The target was a segment of human RNA-binding protein 12 (RBM12): FCVYLKGLPFEAENKHVIDFFKKLDIVEDSIYIAYGPNGKATGEGFVEFRNEADYKAALCRHKQYMGNRFIQVHPITK

The starting binder was an antibody Fv: VH: QVQLVQSGAEVKKPGASVKVSCKASGYTFTSYHMNWVRQAPRQGLEWMGMIQPSEDETIYAQKFKDRVTMTRDTSTSTVYMELSSLRSEDTAVYYCARSGWDTGDYYFDYWGQGTLVTVSS VL: DIVMTQTPLSLSVTPGQPASISCRSSESLLYTEGETYFYWYLHKPGQPPQLLIYLGSNRASGVPDRFSGSGSGTDFTLKISRVEAEDVGVYYCMQSFELPSTFGGGTKVEIK

The two are predicted to dock like this:
């Protein structure tokens, strides 16, 4: 139950992803944030959820704000 | 058809508050953000903040954060913007503007007719 | 905040002639892939602003094809291939890449 994130703030860290998905049962060790050569986030990431109910709730947070940027939340299927 | 109808013009003194309403019709009110944008005389457009009506969640521009409150009444499909501690530089036309969800990002596809607020001593 | 700088401040155009308006952002409005959070609005006298171009280059519904937007990253252009009397007003660029959403200072277009 993974989602793909777009639009992450330049200063994004794992704690911001955790706060964005608070009240959902996320797999914290699964949080991935892509960083550029300057050590700043490039805007992409992904995270896993432990159950389907929380995964579906996470998709409903699509286009809600993390700080000053809205976050796109997309399903990942293999 | 989408319509945003705003309350009428207001004249206020410095230090007072003003509350502007924006009544929405022609779409599912709780499915879109509502934004407030103002234009002072001889100035450009300035975004003040937005509200998500389904969650009653607000985001305010830092410049206005201490003075602006946005609320909504889902039973009447109406958004309110209240600006307190008015100053003469708050004289402007205030617009509500809907931002869309269906094709993406925050653009203002429908605007209210504007409400002139005049702050004069 | 992202600063949006428009040029020129005003244009006087003979009907039927082309017009071009430039906007520059203080930061790139492009992700690694694809989307540019950049928009053009027209504010006609006595009307609320109306959307012309969204996401860099897409014309909004009902906007004539004589309007075209181009550019990426930090430099953007709105072109009107043949200016008509109904095109008079103030044109604003806007970004929604980050909050606060910010507008350019405007370009007044008038008929000569």
């Amino acid at each position: 139950f993974c989602v793909y994130l777009k639009g992450l703030p330049f200063e994004a860290e794992n704690k911001h992803v955790i706060d964005f998905f608070k009240k959902l049962d996320i797999v914290e060790d699964s949080i991935y944030i892509a960083y550029g050569p300057n050590g700043k986030a490039t805007g992409e990431g992904f995270v896993e959820f432990r159950n389907e109910a929380d995964y579906k709730a996470a998709l409903c947070r699509h286009k809600q704000y993390m700080g000053n940027r809205f976050i796109q939340v997309h399903p990942i299927t293999k | 058809q989408v319509q945003l109808v705003q309350s009428g013009a207001e004249v206020k003194k410095p230090g007072a508050s003003v509350k502007v309403s924006c009544k929405a019709s022609g779409y599912t009110f709780t499915s879109y953000h509502m934004n407030w944008v103002r234009q002072a005389p001889r100035q450009g457009l300035e975004w003040m903040g937005m509200i998500q009506p389904s969650e009653d969640e607000t985001i305010y521009a830092q410049k206005f954060k201490d003075r602006v409150t946005m609320t909504r009444d889902t039973s009447t499909s109406t958004v309110y913007m209240e600006l307190s501690s008015l100053r003469s530089e708050d004289t402007a036309v205030y617009y509500c503007a809907r931002s869309g969800w269906d094709t993406g990002d925050y653009y203002f596809d429908y605007w209210g007719q504007g409400t002139l607020v005049t702050v004069s001593s | 905040d992202i600063v949006m700088t428009q040029t020129p401040l005003s244009l006087s155009v003979t009907p039927g002639q082309p017009a071009s308006i430039s906007c520059r952002s203080s930061e790139s409005l492009l992700y690694t892939e694809g989307e540019t959070y950049f928009y053009w609005y027209l504010h006609k006298p006595g009307q609320p602003p109306q959307l012309l171009i969204y996401l860099g280059s897409n014309r909004a519904s009902g906007v004539p094809d004589r309007f075209s937007g181009s550019g990426s990253g930090t430099d953007f252009t709105l072109k009107i291939s043949r200016v008509e009397a109904e095109d008079v007003g103030v044109y604003y660029c806007m970004q929604s890449f980050e909050l606060p959403s910010t507008f350019g200072g405007g370009t007044k277009v008038e008929i000569k």

The site lay mostly on strands of RBM12, comprising Lys6, Lys63 to Tyr65 and Arg69 to Gln72, with Gly7, Gly67 and Asn68 in loops. Numbering runs sequentially along each chain rather than by an antibody scheme. Binder residues are marked heavy or light, and all others belong to the target. Every structure and binding outcome here came from computational prediction, not measurement.

The starting Fv, which had no reliably placed binding pose, served as the initial baseline. The first mutant changed light Tyr31 to Thr in CDR-L1, where no contacts could yet be assigned. Predicted binding was about the same. The pose stayed uncertain, and the tyrosine was retained.

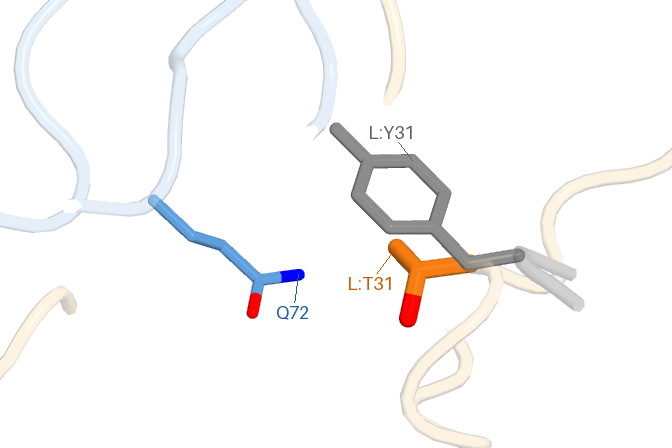
Light Tyr31 to Thr near target Gln72, with the old binder overlaid on the new pose, the old side chain gray, the new one orange and the target blue. The close-ups each come from a single predicted structure, whose polar contacts are dashed; some don't hold up in repeat predictions, and the text doesn't count them.

In the same loop, light Glu33, also without assignable partners, was changed to Asn. This mutant was predicted to bind worse and was dropped. Losing the negative charge may have mattered, but there was no dependable pose to explain it.

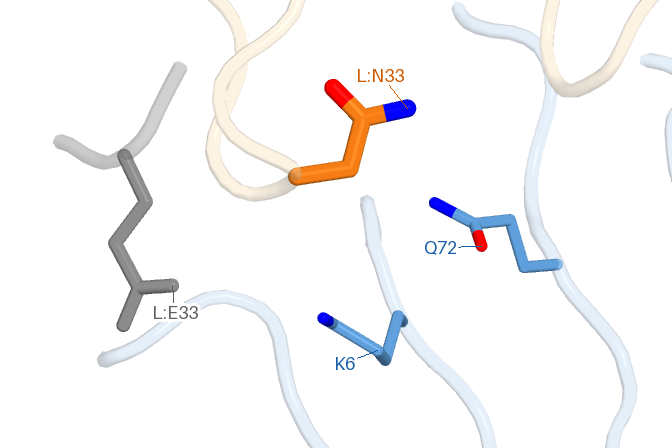
Light Glu33 to Asn near target Lys6 and Gln72, with the old binder overlaid on the new pose.

Heavy Tyr106 to Phe removed a hydroxyl from a CDR-H3 residue whose contacts were likewise undefined. The prediction was for worse binding, so the tyrosine stayed. The hydroxyl seemed useful, although the unsettled complex could not show how.

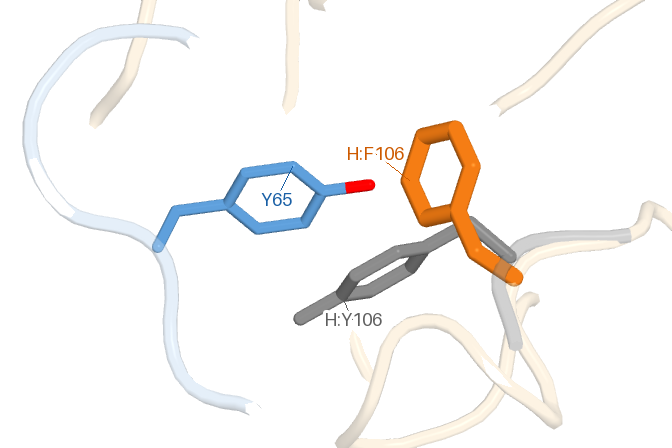
Heavy Tyr106 to Phe near target Tyr65, with the old binder overlaid on the new pose.

Light Glu33 to Asp shortened that still unplaced side chain by one methylene. The mutant was predicted to bind far better and became the baseline. The Fv now took up a defined pose, with light Asp33 forming a salt bridge to Lys63. Since Asn had similar length without the charge, and Glu had the charge with extra length, the position probably needed a carboxylate held close to the backbone.

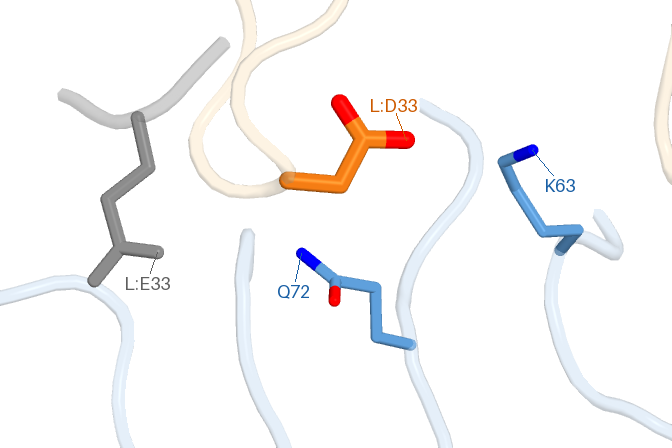
Light Glu33 to Asp near target Lys63 and Gln72, with the old binder overlaid on the new pose.

Heavy Gly104 to Asp put an acid at a CDR-H3 position that had only grazed Lys63. Predicted binding was worse, and the glycine was kept. Heavy Asp104 made a backbone hydrogen bond to Lys63, heavy Tyr106 packed against that lysine, and light Leu99 gained a backbone hydrogen bond to Asn68. However, the light Asp33 salt bridge disappeared. A second acid may have disturbed the arrangement around Lys63 more than these contacts could repay.

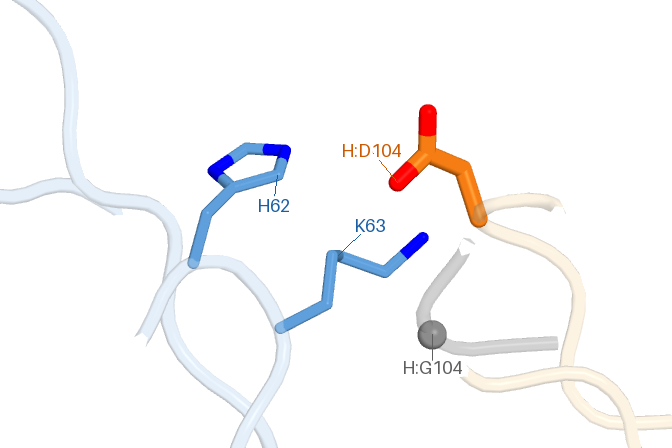
Heavy Gly104 to Asp beside target His62 and Lys63.

Light Tyr31 to His altered a residue that now lay against Gly7, Arg69, Phe70 and Gln72 and hydrogen-bonded to the Phe70 backbone. This mutant was predicted to bind far worse and was set aside. It no longer had a reliable pose, suggesting that the smaller, more polar ring could not replace tyrosine as an anchor.

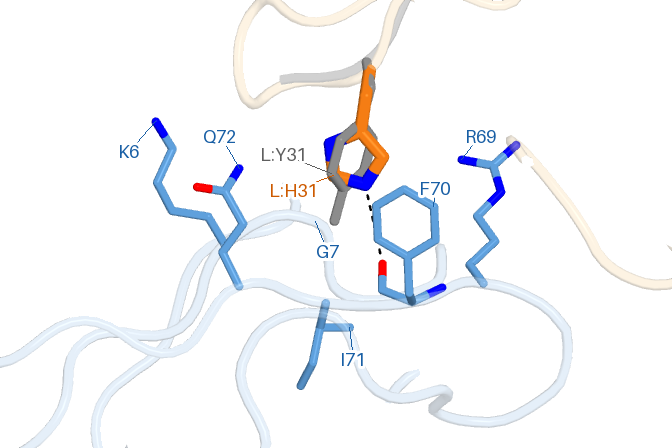
Light Tyr31 to His among target Lys6, Gly7 and Arg69 to Gln72.

In CDR-L3, light Phe97 was changed to Met. The phenylalanine had rested against Arg69 and made a backbone hydrogen bond to it. Predicted binding hardly moved, and the baseline stood. Light Met97 only brushed Asn68, Arg69 and Phe70. Heavy Thr103 gained packing with His62 and Lys63 and a hydrogen bond to the His62 backbone, while light Tyr31 lost Gly7, so gains and losses may have cancelled.

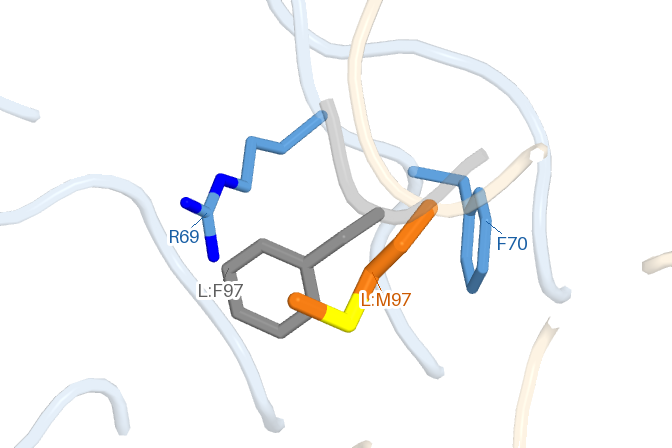
Light Phe97 to Met beside target Arg69 and Phe70.

Light Phe97 to Ile replaced the same ring against Arg69 with a branched aliphatic group. Better binding was predicted, and the substitution joined light Asp33 in the baseline. Like methionine, isoleucine made only glancing contact with Asn68, Arg69 and Phe70, but light Glu27 now formed a salt bridge with Arg69 and light Glu98 packed against Asn68. The benefit was plausibly indirect, with the stiffer, beta-branched residue positioning its neighbours in a way that Phe and Met did not.

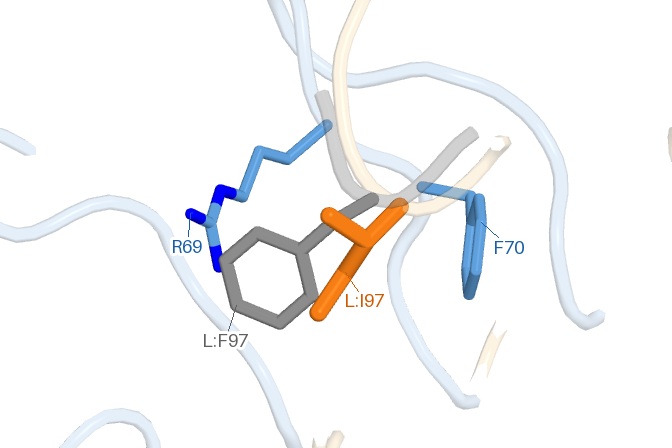
Light Phe97 to Ile beside target Arg69 and Phe70.

Further along CDR-L3, light Ser101, which had no consistent target contact, was changed to His. The mutant was predicted to bind about as well as the baseline and was not kept. The imidazole just reached Tyr65, apparently too lightly to help. Gln64 gained packing and a backbone hydrogen bond from heavy Trp101, plus a hydrogen bond from heavy Tyr106, without net benefit.

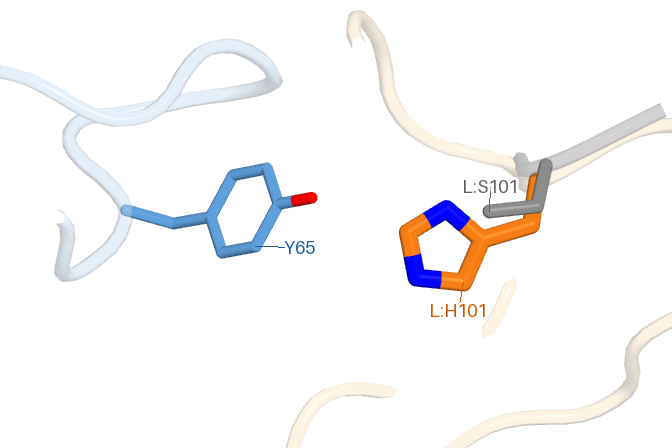
Light Ser101 to His beside target Tyr65.

Light Tyr31 to Leu removed the phenol that lay against Phe70 and Gln72 and bonded to the Phe70 backbone. Binding was predicted to be far worse, so the tyrosine remained. Leucine kept only the Phe70 packing. Light Thr32 lost its backbone hydrogen bond to Lys6, light Tyr37 its packing with Lys63 and light Glu98 its packing with Asn68, although heavy Trp101 engaged Gln64. Hydrophobicity alone seemed insufficient to seat CDR-L1.

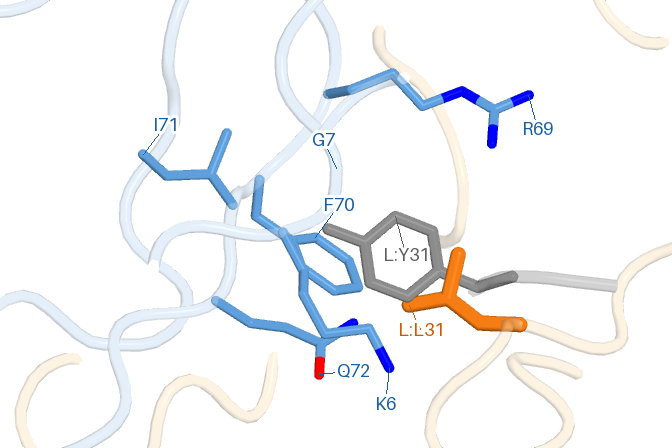
Light Tyr31 to Leu among target Lys6, Gly7 and Arg69 to Gln72.

Light Ser101 to Gly deleted a side chain with no steady partner on the target. The mutant was predicted to bind worse and was discarded. Glycine found no partner either. Heavy Trp101 gained a backbone hydrogen bond to Gln64, but heavy Tyr106 lost its hold on the Lys63 backbone, Tyr65 and Phe70. Added flexibility in CDR-L3 may have unsettled the adjacent CDR-H3.

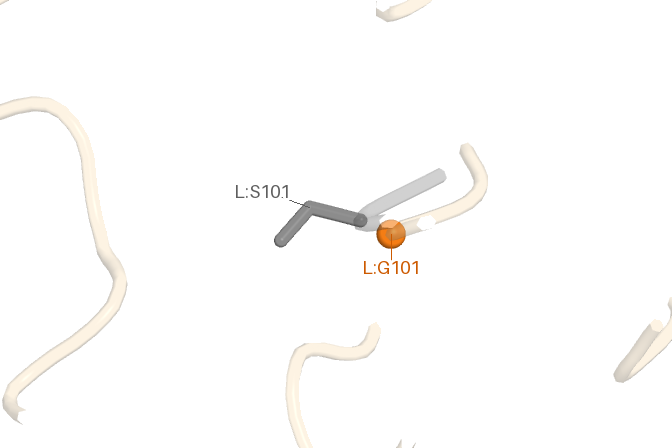
Light Ser101 to Gly, with no target residue near enough to draw.

Light Ser101 to Tyr placed a large aromatic group at that same non-contacting position. This was predicted to bind better and was carried into the baseline. Light Tyr101 packed against target Tyr65 and hydrogen-bonded to it, probably spanning a gap that Gly, Ser and His could not fill. Heavy Trp101 also gained hydrogen bonds to Gln64, but similar contacts had accompanied neutral and unfavorable mutants, making them a less likely explanation.

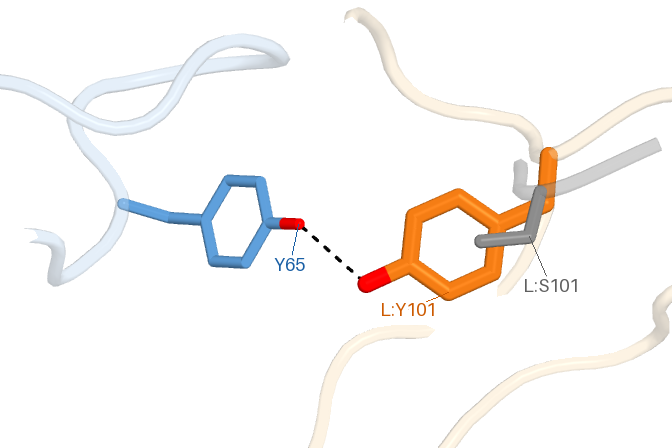
Light Ser101 to Tyr beside target Tyr65.

Light Tyr31 to Val shortened the residue that, in this baseline, contacted Gly7, Phe70 and Gln72 and bonded to the Phe70 backbone. Far worse binding was predicted, and the substitution was rejected. Valine touched only Phe70, and hydrogen bonds were lost from light Thr32 to Lys6, heavy Gly104 to Lys63 and heavy Trp101 to Gln64. Together with His and Leu, this suggested a need for tyrosine's reach, ring and hydroxyl. Thr had presumably looked harmless because there was then no settled pose to lose.

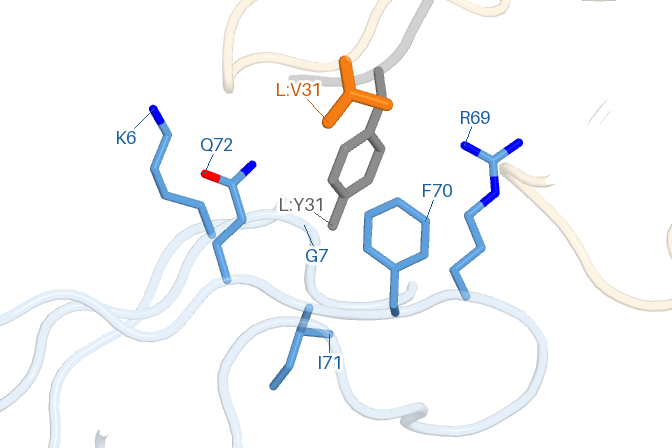
Light Tyr31 to Val among target Lys6, Gly7 and Arg69 to Gln72.

Light Ser96 to Val changed a CDR-L3 residue that had skimmed Tyr65 and Phe70. The mutant was predicted to bind worse, leaving the baseline unchanged. Light Val96 made a backbone hydrogen bond to Tyr65, and heavy Tyr106 packed against Lys63. Against that, light Tyr31 lost Gly7, and the backbone hydrogen bonds from heavy Gly104 to Lys63 and light Thr32 to Lys6 disappeared. The added bulk may have displaced the surrounding loops.

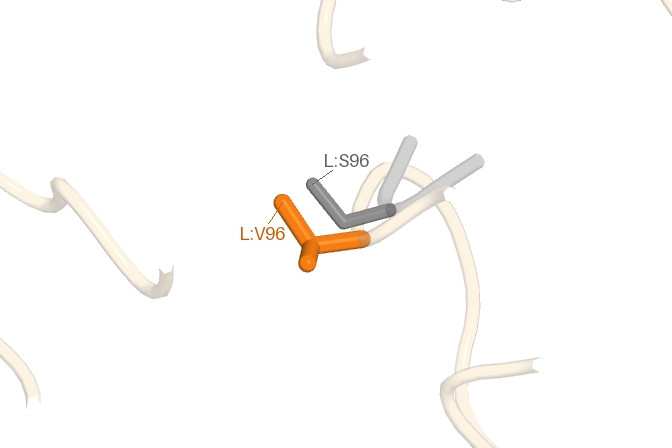
Light Ser96 to Val, with no target residue near enough to draw.

The best design combined light Asp33, light Ile97 and light Tyr101: VH: QVQLVQSGAEVKKPGASVKVSCKASGYTFTSYHMNWVRQAPRQGLEWMGMIQPSEDETIYAQKFKDRVTMTRDTSTSTVYMELSSLRSEDTAVYYCARSGWDTGDYYFDYWGQGTLVTVSS VL: DIVMTQTPLSLSVTPGQPASISCRSSESLLYTDGETYFYWYLHKPGQPPQLLIYLGSNRASGVPDRFSGSGSGTDFTLKISRVEAEDVGVYYCMQSIELPYTFGGGTKVEIK

It was predicted to bind far better than the starting Fv, with moderate confidence in the modelled interface.

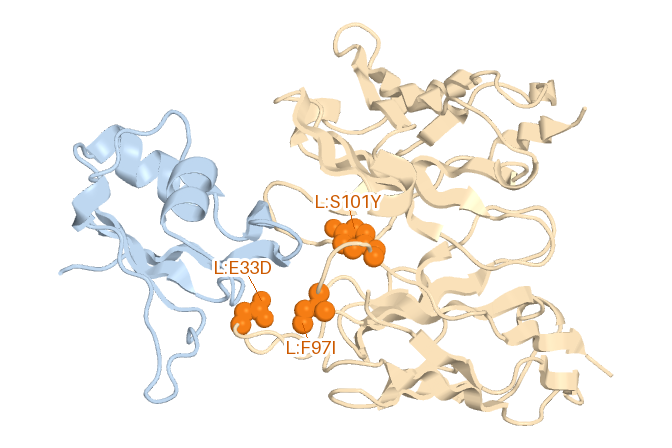
The whole final complex, with the target pale blue, the binder pale orange and the side chains that differ from the start as orange spheres.

Overall, the predictions favored tyrosines that could both pack and hydrogen-bond along the target's strands. Light Tyr31 covered Gly7, Phe70 and Gln72, light Tyr37 met Lys63 and Phe70, and heavy Tyr106 linked the Lys63 backbone with Tyr65 and Phe70. Light Tyr101 joined heavy Met50, heavy Ile59 and light Leu99 around Tyr65. Polar support came from light Thr32 at Lys6 and Gln72, heavy Trp101 at Gln64, and a salt bridge from light Glu98 to Arg69.

They also favored a branched hydrophobic residue at light 97, which ended up against Arg69, and a short acid at light 33, although its salt bridge to Lys63 was not among the final contacts. The changes to avoid, by these predictions, were replacing light Tyr31 with smaller residues, neutralizing light 33, removing the hydroxyl of heavy Tyr106, putting glycine at light 101, and exchanging the small heavy Gly104 for an acid or light Ser96 for a branched hydrophobe.